The target is HmoA, a heme-degrading monooxygenase from Pseudomonadota. Its site is a mostly helical surface with short stretches of loop, where charged and polar side chains lie among hydrophobic ones.

Target sequence: MYAVIFRAEIAQLDDEYNQMAARMRDLALQEYGCLEFTAVTEGNHEIAISYWRSKEQIRAWKENAGHRLAQQKGRARWYTSYRVQVVEVVREYSA

The binder is an antibody Fv, with residues numbered sequentially along each chain.

Starting heavy and light chains: VH: QVQLVQSGAEVKKPGASVKVSCKAFGYTFTVRPIHWVRQAPGQGLEWVGWINADRGKTNYAQKFQGRVTMTRDTSISTAYMELSRLRSDDTAVYYCARAMAPSPGLAIWGQGTMVTVSS VL: DIQMTQSPSSVSASVGDRVTIACRASESVVFFLNWYQQRPGKAPQLLIYAADDLASGVPSRFSGSGSGTDFTLTINSLQPEDFATYYCQQGSSTTYTFGGGTKLEIK

Structure prediction before any mutation:
């Protein structure tokens, strides 16, 4: 099982951003096989974590969505910076 | 090279069912959804639904709820669309399609399957 | 469900003309708006995605604009091969919707 950890410093949030973010979440969960998607915002920082069965699914989703971010990244309209990590879950437990 | 190859034309009577297949080539079938779109003669494009090939999750246009079933067989990289209780106005070309990077739009289309419903 | 309205339903123009086709969504689709070209007897071909990005191999005389609810496809310097029907399509939700189409006829 793999997780994608997205962390961003926010420049500007508006209704268009909220609609884009909601759509990216729905693409992952509904159409591209994402198992779980959670996002939180604290001050000017956003963290989104998603869980996936395979790296190929992550790539397929990012290729569909990554064009949106790349098109807008030219001017950092919503984010001043962001970082993405793809990690493998080696252990999991819960209460 | 990525391509989608569909089953051949079908002629059906009203009340019957039809099952159209769409075989995928050149990519990992399970990681990308397949969309179905139809077009009646002389008419516009109409989205029917999509299927997630990995877990088989589907979503259908409201118009087709209760009459359409989308399935897949991952062992042969093939998606299926079955339409039941056929009517004459179901006469159309049925396409399968998928997105291709960098585009979120449907960049890859099958050749289409003509389904004719006549008495 | 998001309704997509195209106008006009048909247009006649001459080679070399500039043609503009409109697409309106019943609610905001942000930039999740695609344009397709369909020549008679052929499968549709993706022309523009994300409102204003050209698909691979599409000539630069095609352009898209708009966001939210109002979108435009423009063809500059119309060519004979541009005789086709054009469709917009929203992908902003899990249910996708096509516009009714605009048939472009060349005089």
């Amino acid at each position: 099982m793999y997780a994608v950890i997205f962390r961003a410093e926010i420049a500007q949030l508006d209704d268009e951003y909220n609609q884009m973010a909601a759509r990216m979440r729905d693409l992952a969960l509904q159409e591209y096989g994402c198992l779980e998607f959670t996002a939180v915002t604290e001050g000017n920082h956003e963290i989104a974590i998603s869980y996936w069965r395979s790296k190929e699914q992550i790539r397929a989703w990012k290729e569909n969505a990554g064009h949106r971010l790349a098109q807008q990244k030219g001017r950092a309209r919503w984010y001043t910076s962001y970082r993405v990590q793809v990690v493998e879950v080696v252990r999991e437990y819960s209460a | 090279q990525v391509q989608l190859v569909q089953s051949g034309a079908e002629v059906k009577k009203p009340g019957a069912s039809v099952k159209v297949s769409c075989k995928a080539f050149g990519y990992t079938f399970t990681v990308r959804p397949i969309h179905w779109v139809r077009q009646a003669p002389g008419q516009g494009l109409e989205w029917v639904g999509w299927i997630n090939a990995d877990r088989g999750k589907t979503n259908y246009a409201q118009k087709f709820q209760g009459r359409v079933t989308m399935t897949r067989d991952t062992s042969i990289s093939t998606a299926y669309m079955e339409l039941s209780r056929l009517r004459s106005d179901d006469t159309a070309v049925y396409y399968c399609a998928r997105a291709m990077a960098p585009s979120p739009g449907l960049a890859i289309w099958g050749q289409g399957t003509m389904v004719t419903v006549s008495s | 469900d998001i309704q997509m309205t195209q106008s006009p339903s048909s247009v006649s123009a001459s080679v070399g003309d500039r043609v503009t086709i409109a697409c309106r969504a019943s609610e905001s689709v942000v930039f999740f708006l695609n344009w397709y070209q369909q020549r008679p007897g052929k499968a549709p071909q993706l022309l523009i995605y994300a409102a204003d990005d050209l698909a691979s191999g599409v000539p630069s005389r095609f352009s898209g604009s708009g966001s939210g609810t109002d979108f435009t496809l423009t063809i500059n310097s119309l060519q004979p091969e541009d005789f086709a029907t054009y469709y917009c399509q929203q992908g902003s939700s899990t249910t996708y919707t096509f516009g009714g189409g605009t048939k472009l006829e060349i005089k």

All structures and binding effects here are predicted by computation, and none is measured. Each round makes one swap in the reference, the best design so far, which at first is the starting Fv.

## Round 1: light Ser92

Swapping light Ser92 to Tyr in CDR-L3 is predicted to destabilize the complex severely. Serine only grazes target Arg23, and the tyrosine variant has no reliable modelled placement. A large ring may not fit here, so serine stays.

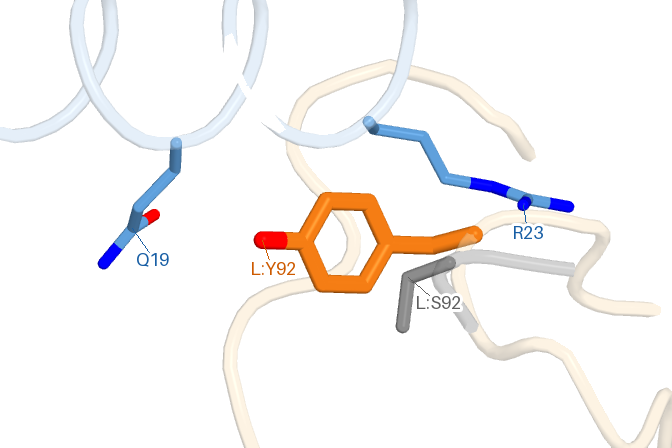
Light Ser92 to Tyr, with the old side chain gray, the new one orange, and target Gln19 and Arg23 blue. In every panel, a dashed line is a polar contact in that particular model; the discussion ignores those that don't recur across predictions.

## Round 2: light Tyr96

With light Tyr96 to Ala, also in CDR-L3, the Fv is predicted to bind far worse. Tyrosine hydrogen-bonds to target Arg23 and Glu31 and rests against the glutamate. The variant's placement is uncertain, but a methyl group cannot make those bonds. Tyrosine is kept.

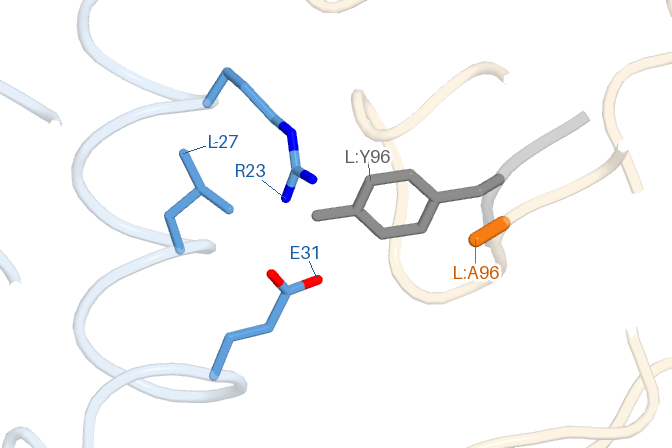
Light Tyr96 to Ala, with target Arg23, Leu27 and Glu31.

## Round 3: light Gly91

Light Gly91 to Pro is predicted to destabilize the complex greatly and is dropped. This CDR-L3 glycine hydrogen-bonds to target Arg23 through its backbone. Proline restricts backbone angles and may distort the loop, though there is no dependable model of the variant to confirm it.

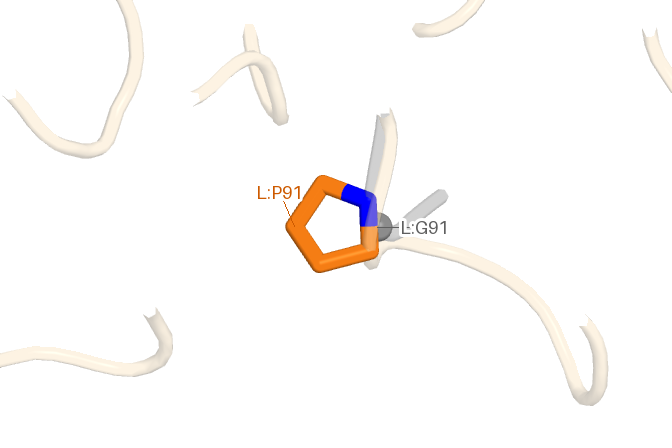
Light Gly91 to Pro, with no target residue near enough to draw.

## Round 4: light Ala50

Changing light Ala50 to Ile in CDR-L2 leaves predicted binding about the same. Alanine brushes target His67 and Gln71, whereas isoleucine lies against target Leu69. Losses elsewhere, including the contact of light Phe32 with target Arg68, may offset that hydrophobic gain. The reference keeps alanine.

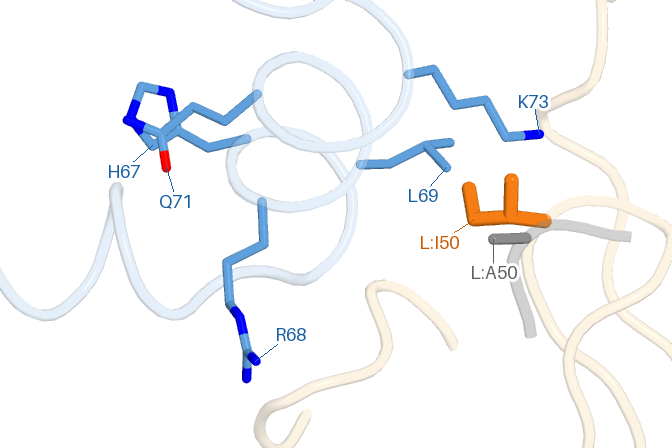
Light Ala50 to Ile, with target His67, Leu69 and Gln71 among the residues shown.

## Round 5: heavy Arg32

Heavy Arg32 to Tyr in CDR-H1 is predicted to stabilize the complex, and this variant becomes the reference. Arginine touches target Ala60 and forms a salt bridge with Glu63. Tyrosine keeps the Ala60 contact and trades the bridge for packing and a hydrogen bond with target Asn64.

Other loops adjust: the backbone of heavy Ala101 bonds to target Asn64, heavy Pro104 shifts from target His67 to Leu69, and light Phe31 from target Gln72 to Lys73. The benefit may therefore reflect a better overall fit as well as the ring's own contacts.

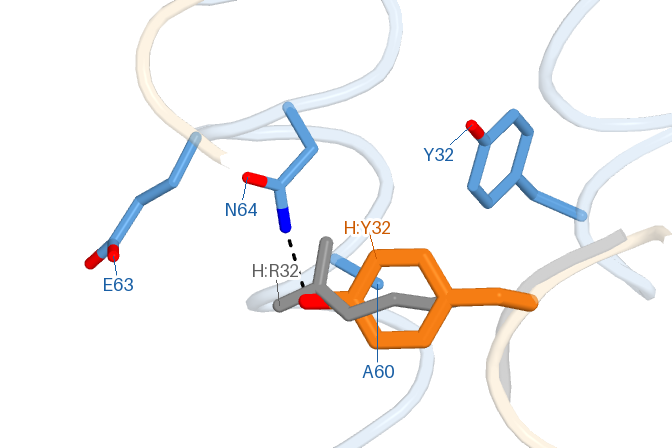
Heavy Arg32 to Tyr, with target Tyr32, Ala60, Glu63 and Asn64.

## Round 6: heavy Asp54

In CDR-H2, heavy Asp54 to Gln has little predicted effect, so aspartate remains. Glutamine gives up the salt bridge to target Arg53 but keeps the hydrogen bond to Gln57. A negative charge thus seems dispensable here, although shifted bonds elsewhere may compensate.

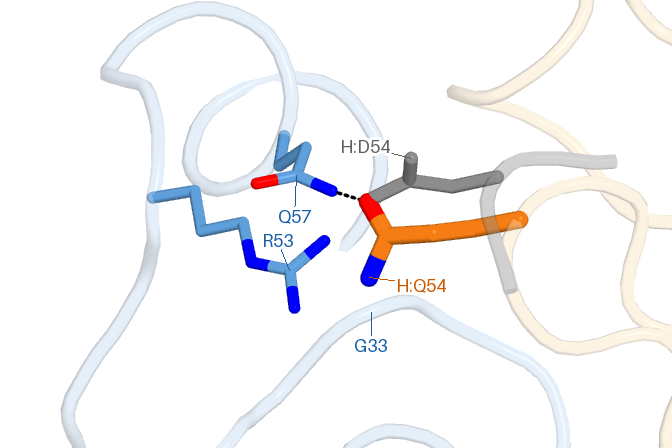
Heavy Asp54 to Gln, with target Gly33, Arg53 and Gln57.

## Round 7: heavy Trp50

The Fv with heavy Trp50 to Tyr is predicted to bind about as well as the reference. Either CDR-H2 ring lies against target Gln30 and Glu31, suggesting that a smaller aromatic face suffices. With no clear gain, tryptophan stays.

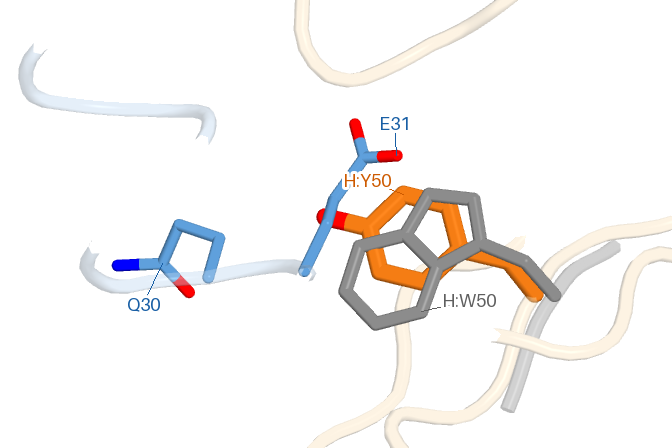
Heavy Trp50 to Tyr, with target Gln30 and Glu31.

## Round 8: light Ser93

Light Ser93 to Trp is predicted to destabilize the complex and is set aside. Serine's backbone hydrogen-bonds to target Arg23, while tryptophan only skims Arg23 and Asp26. Its bulk probably moves the CDR-L3 backbone out of bonding position.

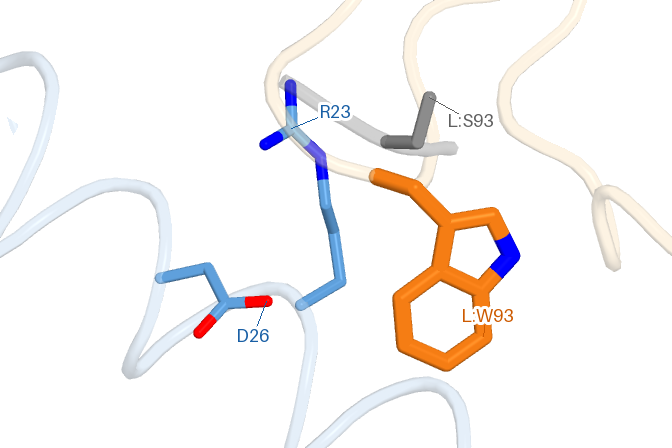
Light Ser93 to Trp, with target Arg23 and Asp26.

## Round 9: heavy Ala99

With heavy Ala99 to Gly in CDR-H3, the Fv is predicted to bind better, and the swap joins heavy Tyr32 in the reference. Both alanine and glycine make only marginal contact with target Tyr32, so direct contacts do not explain the result.

Glycine's small size and flexibility may let nearby loops settle differently. Heavy Tyr32 leaves target Asn64 for target Tyr32, while heavy Asn52 gains a hydrogen bond to the backbone of target Gln30 and packing against Glu31.

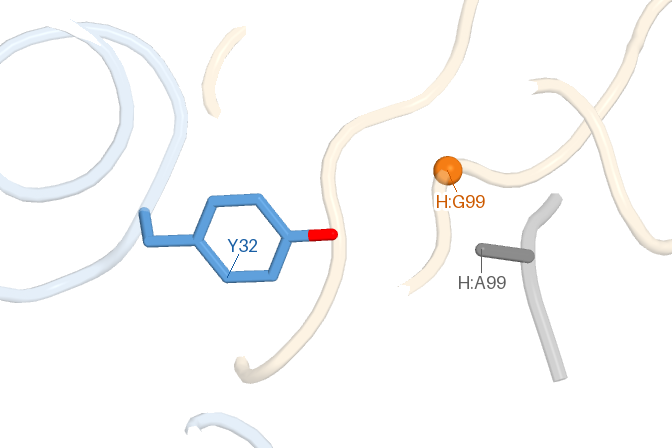
Heavy Ala99 to Gly, with target Tyr32.

## Round 10: heavy Thr28

Swapping heavy Thr28 to Arg in CDR-H1 is predicted to destabilize the complex. Both residues lean on target Glu56, with arginine replacing threonine's hydrogen bond by a salt bridge. However, heavy Asn52 and Arg55 lose bonds to the target backbone, and heavy Val31 leaves target Gln57. The charge pair apparently cannot repay these losses, and threonine is retained.

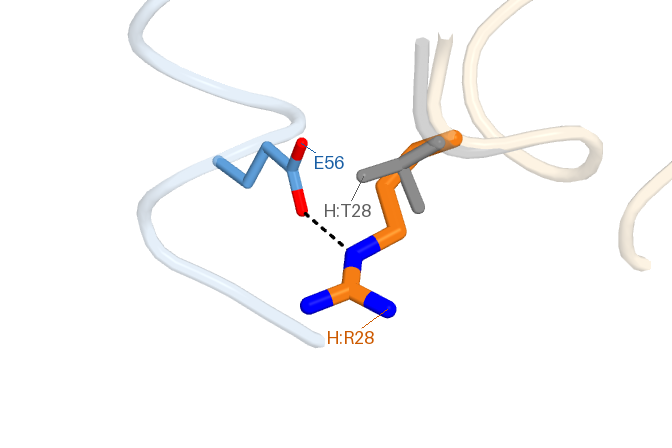
Heavy Thr28 to Arg, with target Glu56.

## Round 11: light Val30

Light Val30 to Ile in CDR-L1 is predicted to be roughly neutral. Valine touches target Gln19, and the longer isoleucine also reaches Glu16 and Met20. Wider contact brings no evident advantage here, so valine stays.

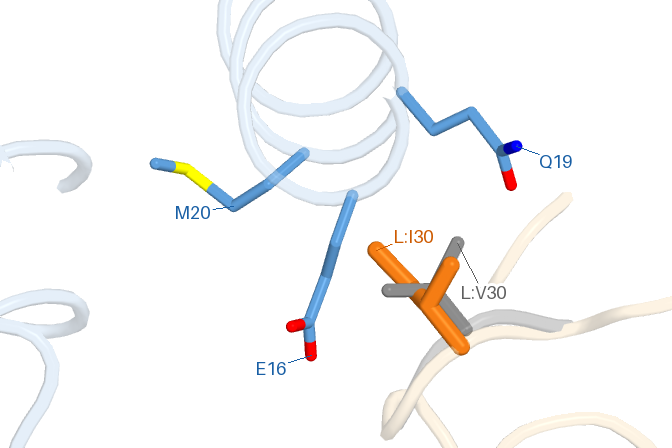
Light Val30 to Ile, with target Glu16, Gln19 and Met20.

## Round 12: light Gly91

The variant carrying light Gly91 to Glu is predicted to bind worse. The backbone bond to target Arg23 survives, but no salt bridge forms, and heavy Asn52 and Arg55 lose some target contacts. Together with the proline result, this suggests that the loop needs glycine's compactness or backbone freedom. Glycine remains.

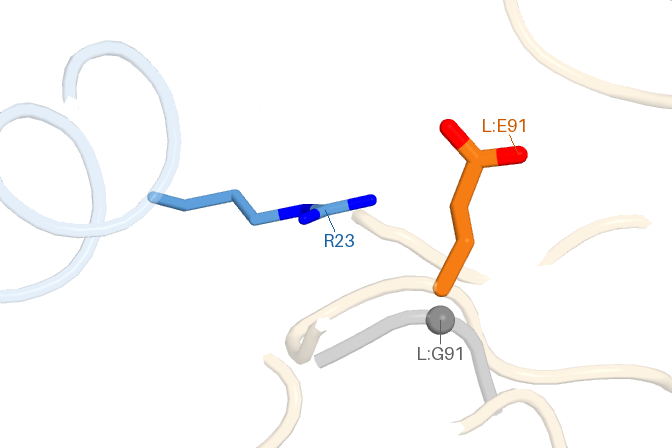
Light Gly91 to Glu, with target Arg23.

## Round 13: light Tyr96

Light Tyr96 to Phe is predicted to destabilize the complex and is not kept. Removing the hydroxyl eliminates the hydrogen bonds to target Arg23 and Glu31, leaving a ring that scarcely reaches Arg23. Heavy Asn52 also loses its hold on target Glu31 and Tyr32, so the hydroxyl may help organize a patch shared by both chains.

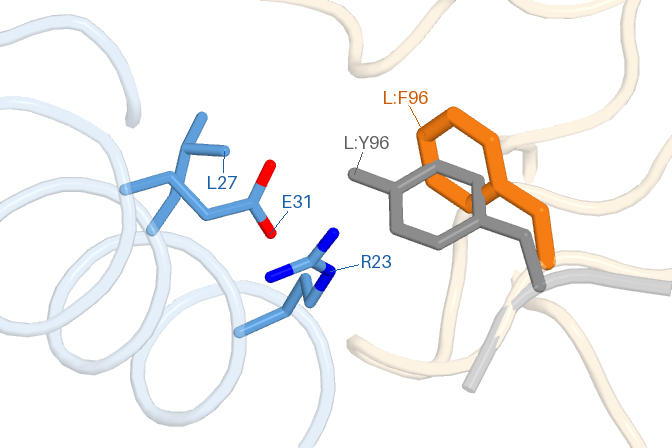
Light Tyr96 to Phe, with target Arg23, Leu27 and Glu31.

## Round 14: light Tyr96

With light Tyr96 to His, the Fv is predicted to bind worse. Histidine hydrogen-bonds to target Glu31, as heavy His35 now does, but the link to target Arg23 is gone. Of the residues tried, only tyrosine seems to have the length and polarity to bridge both partners, and it stays.

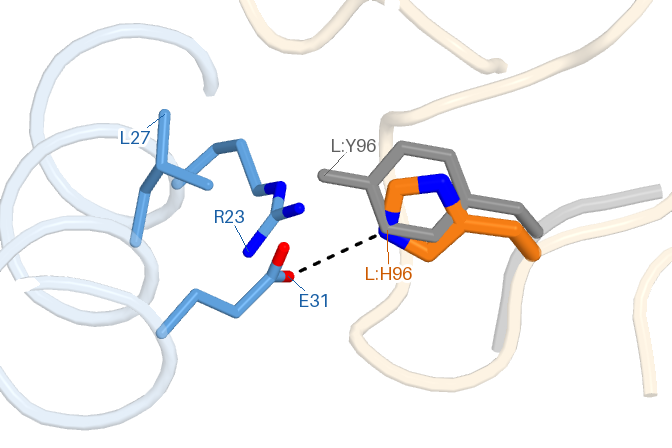
Light Tyr96 to His, with target Arg23, Leu27 and Glu31.

## Round 15: heavy Asp54

Heavy Asp54 to Glu leaves the predicted stability of the complex essentially unchanged. The longer acid preserves the salt bridge to target Arg53 and the hydrogen bond to Gln57, so there appears to be room for an extra methylene. The reference keeps aspartate.

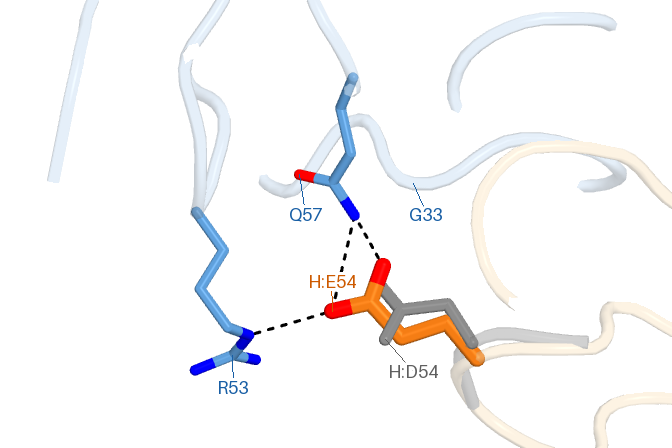
Heavy Asp54 to Glu, with target Gly33, Arg53 and Gln57.

## Round 16: heavy Arg55

Changing heavy Arg55 to Ser in CDR-H2 makes little difference to predicted binding. Arginine hydrogen-bonds to the target backbone at Leu29, Tyr32, Gly33 and Cys34, but sits near the positive target Arg53. Serine makes no lasting contact, so lost bonds and relieved repulsion may cancel. Arginine is retained.

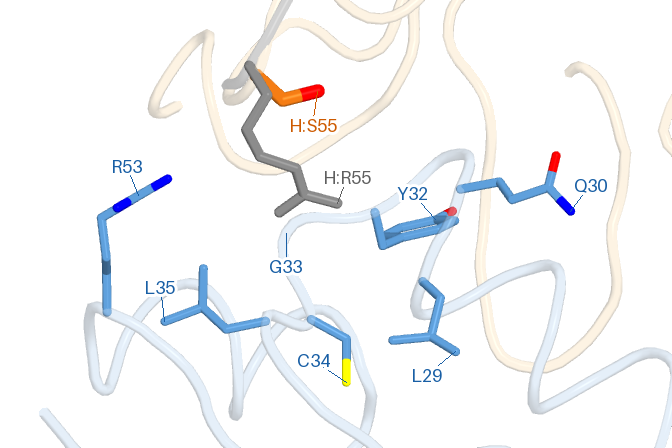
Heavy Arg55 to Ser, with target residues including Leu29, Tyr32, Gly33, Cys34 and Arg53.

## Round 17: heavy Asp54

Heavy Asp54 to Lys is predicted to destabilize the complex, so the reference stands. Lysine loses the salt bridge to target Arg53 and merely brushes Gln57. Since neutral glutamine is tolerated, the likelier causes are the missing Gln57 hydrogen bond and added positive charge near Arg53.

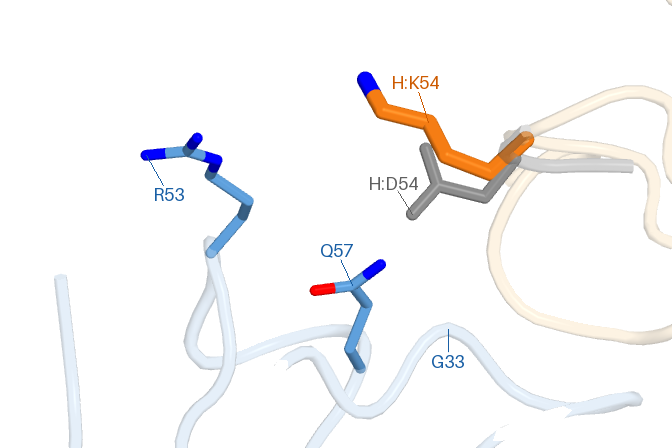
Heavy Asp54 to Lys, with target Gly33, Arg53 and Gln57.

## The resulting design

The best design of the series carries heavy Arg32 to Tyr and heavy Ala99 to Gly, and is predicted to bind far better than the start.

Final sequence: VH: QVQLVQSGAEVKKPGASVKVSCKAFGYTFTVYPIHWVRQAPGQGLEWVGWINADRGKTNYAQKFQGRVTMTRDTSISTAYMELSRLRSDDTAVYYCARGMAPSPGLAIWGQGTMVTVSS VL: DIQMTQSPSSVSASVGDRVTIACRASESVVFFLNWYQQRPGKAPQLLIYAADDLASGVPSRFSGSGSGTDFTLTINSLQPEDFATYYCQQGSSTTYTFGGGTKLEIK

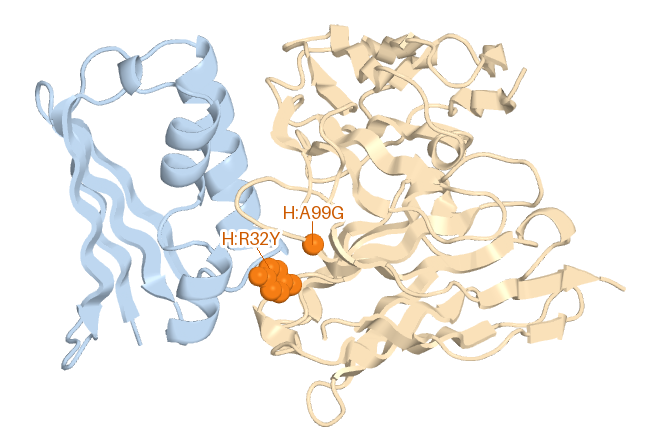
The final complex, with the target pale blue, the binder pale orange, and side chains that differ from the start as orange spheres.

## What HmoA wants from a binder

The predictions favor a hydrogen-bond network around target Arg23 and Glu31. Light Tyr96 bridges them, while the backbone of light Gly91, Ser92 and Ser93 holds Arg23. From the heavy chain, an aromatic ring at position 50 covers target Gln30 and Glu31, and Asn52 bonds to the adjoining backbone.

They also favor tyrosine over arginine at heavy 32, glycine over alanine at heavy 99, and threonine over arginine at heavy 28. Heavy 54 suits an acid or amide that can bond to target Gln57. In the final model, light Phe31 and Phe32 cover target Met20 and Leu69, heavy Pro102 also meets Leu69, and light Asp52 and Asp53 pair with target Lys73, although no round tests these positions.

The predictions argue against bulky or rigid residues at light 91 to 93, replacing light Tyr96, and a positive charge at heavy 54.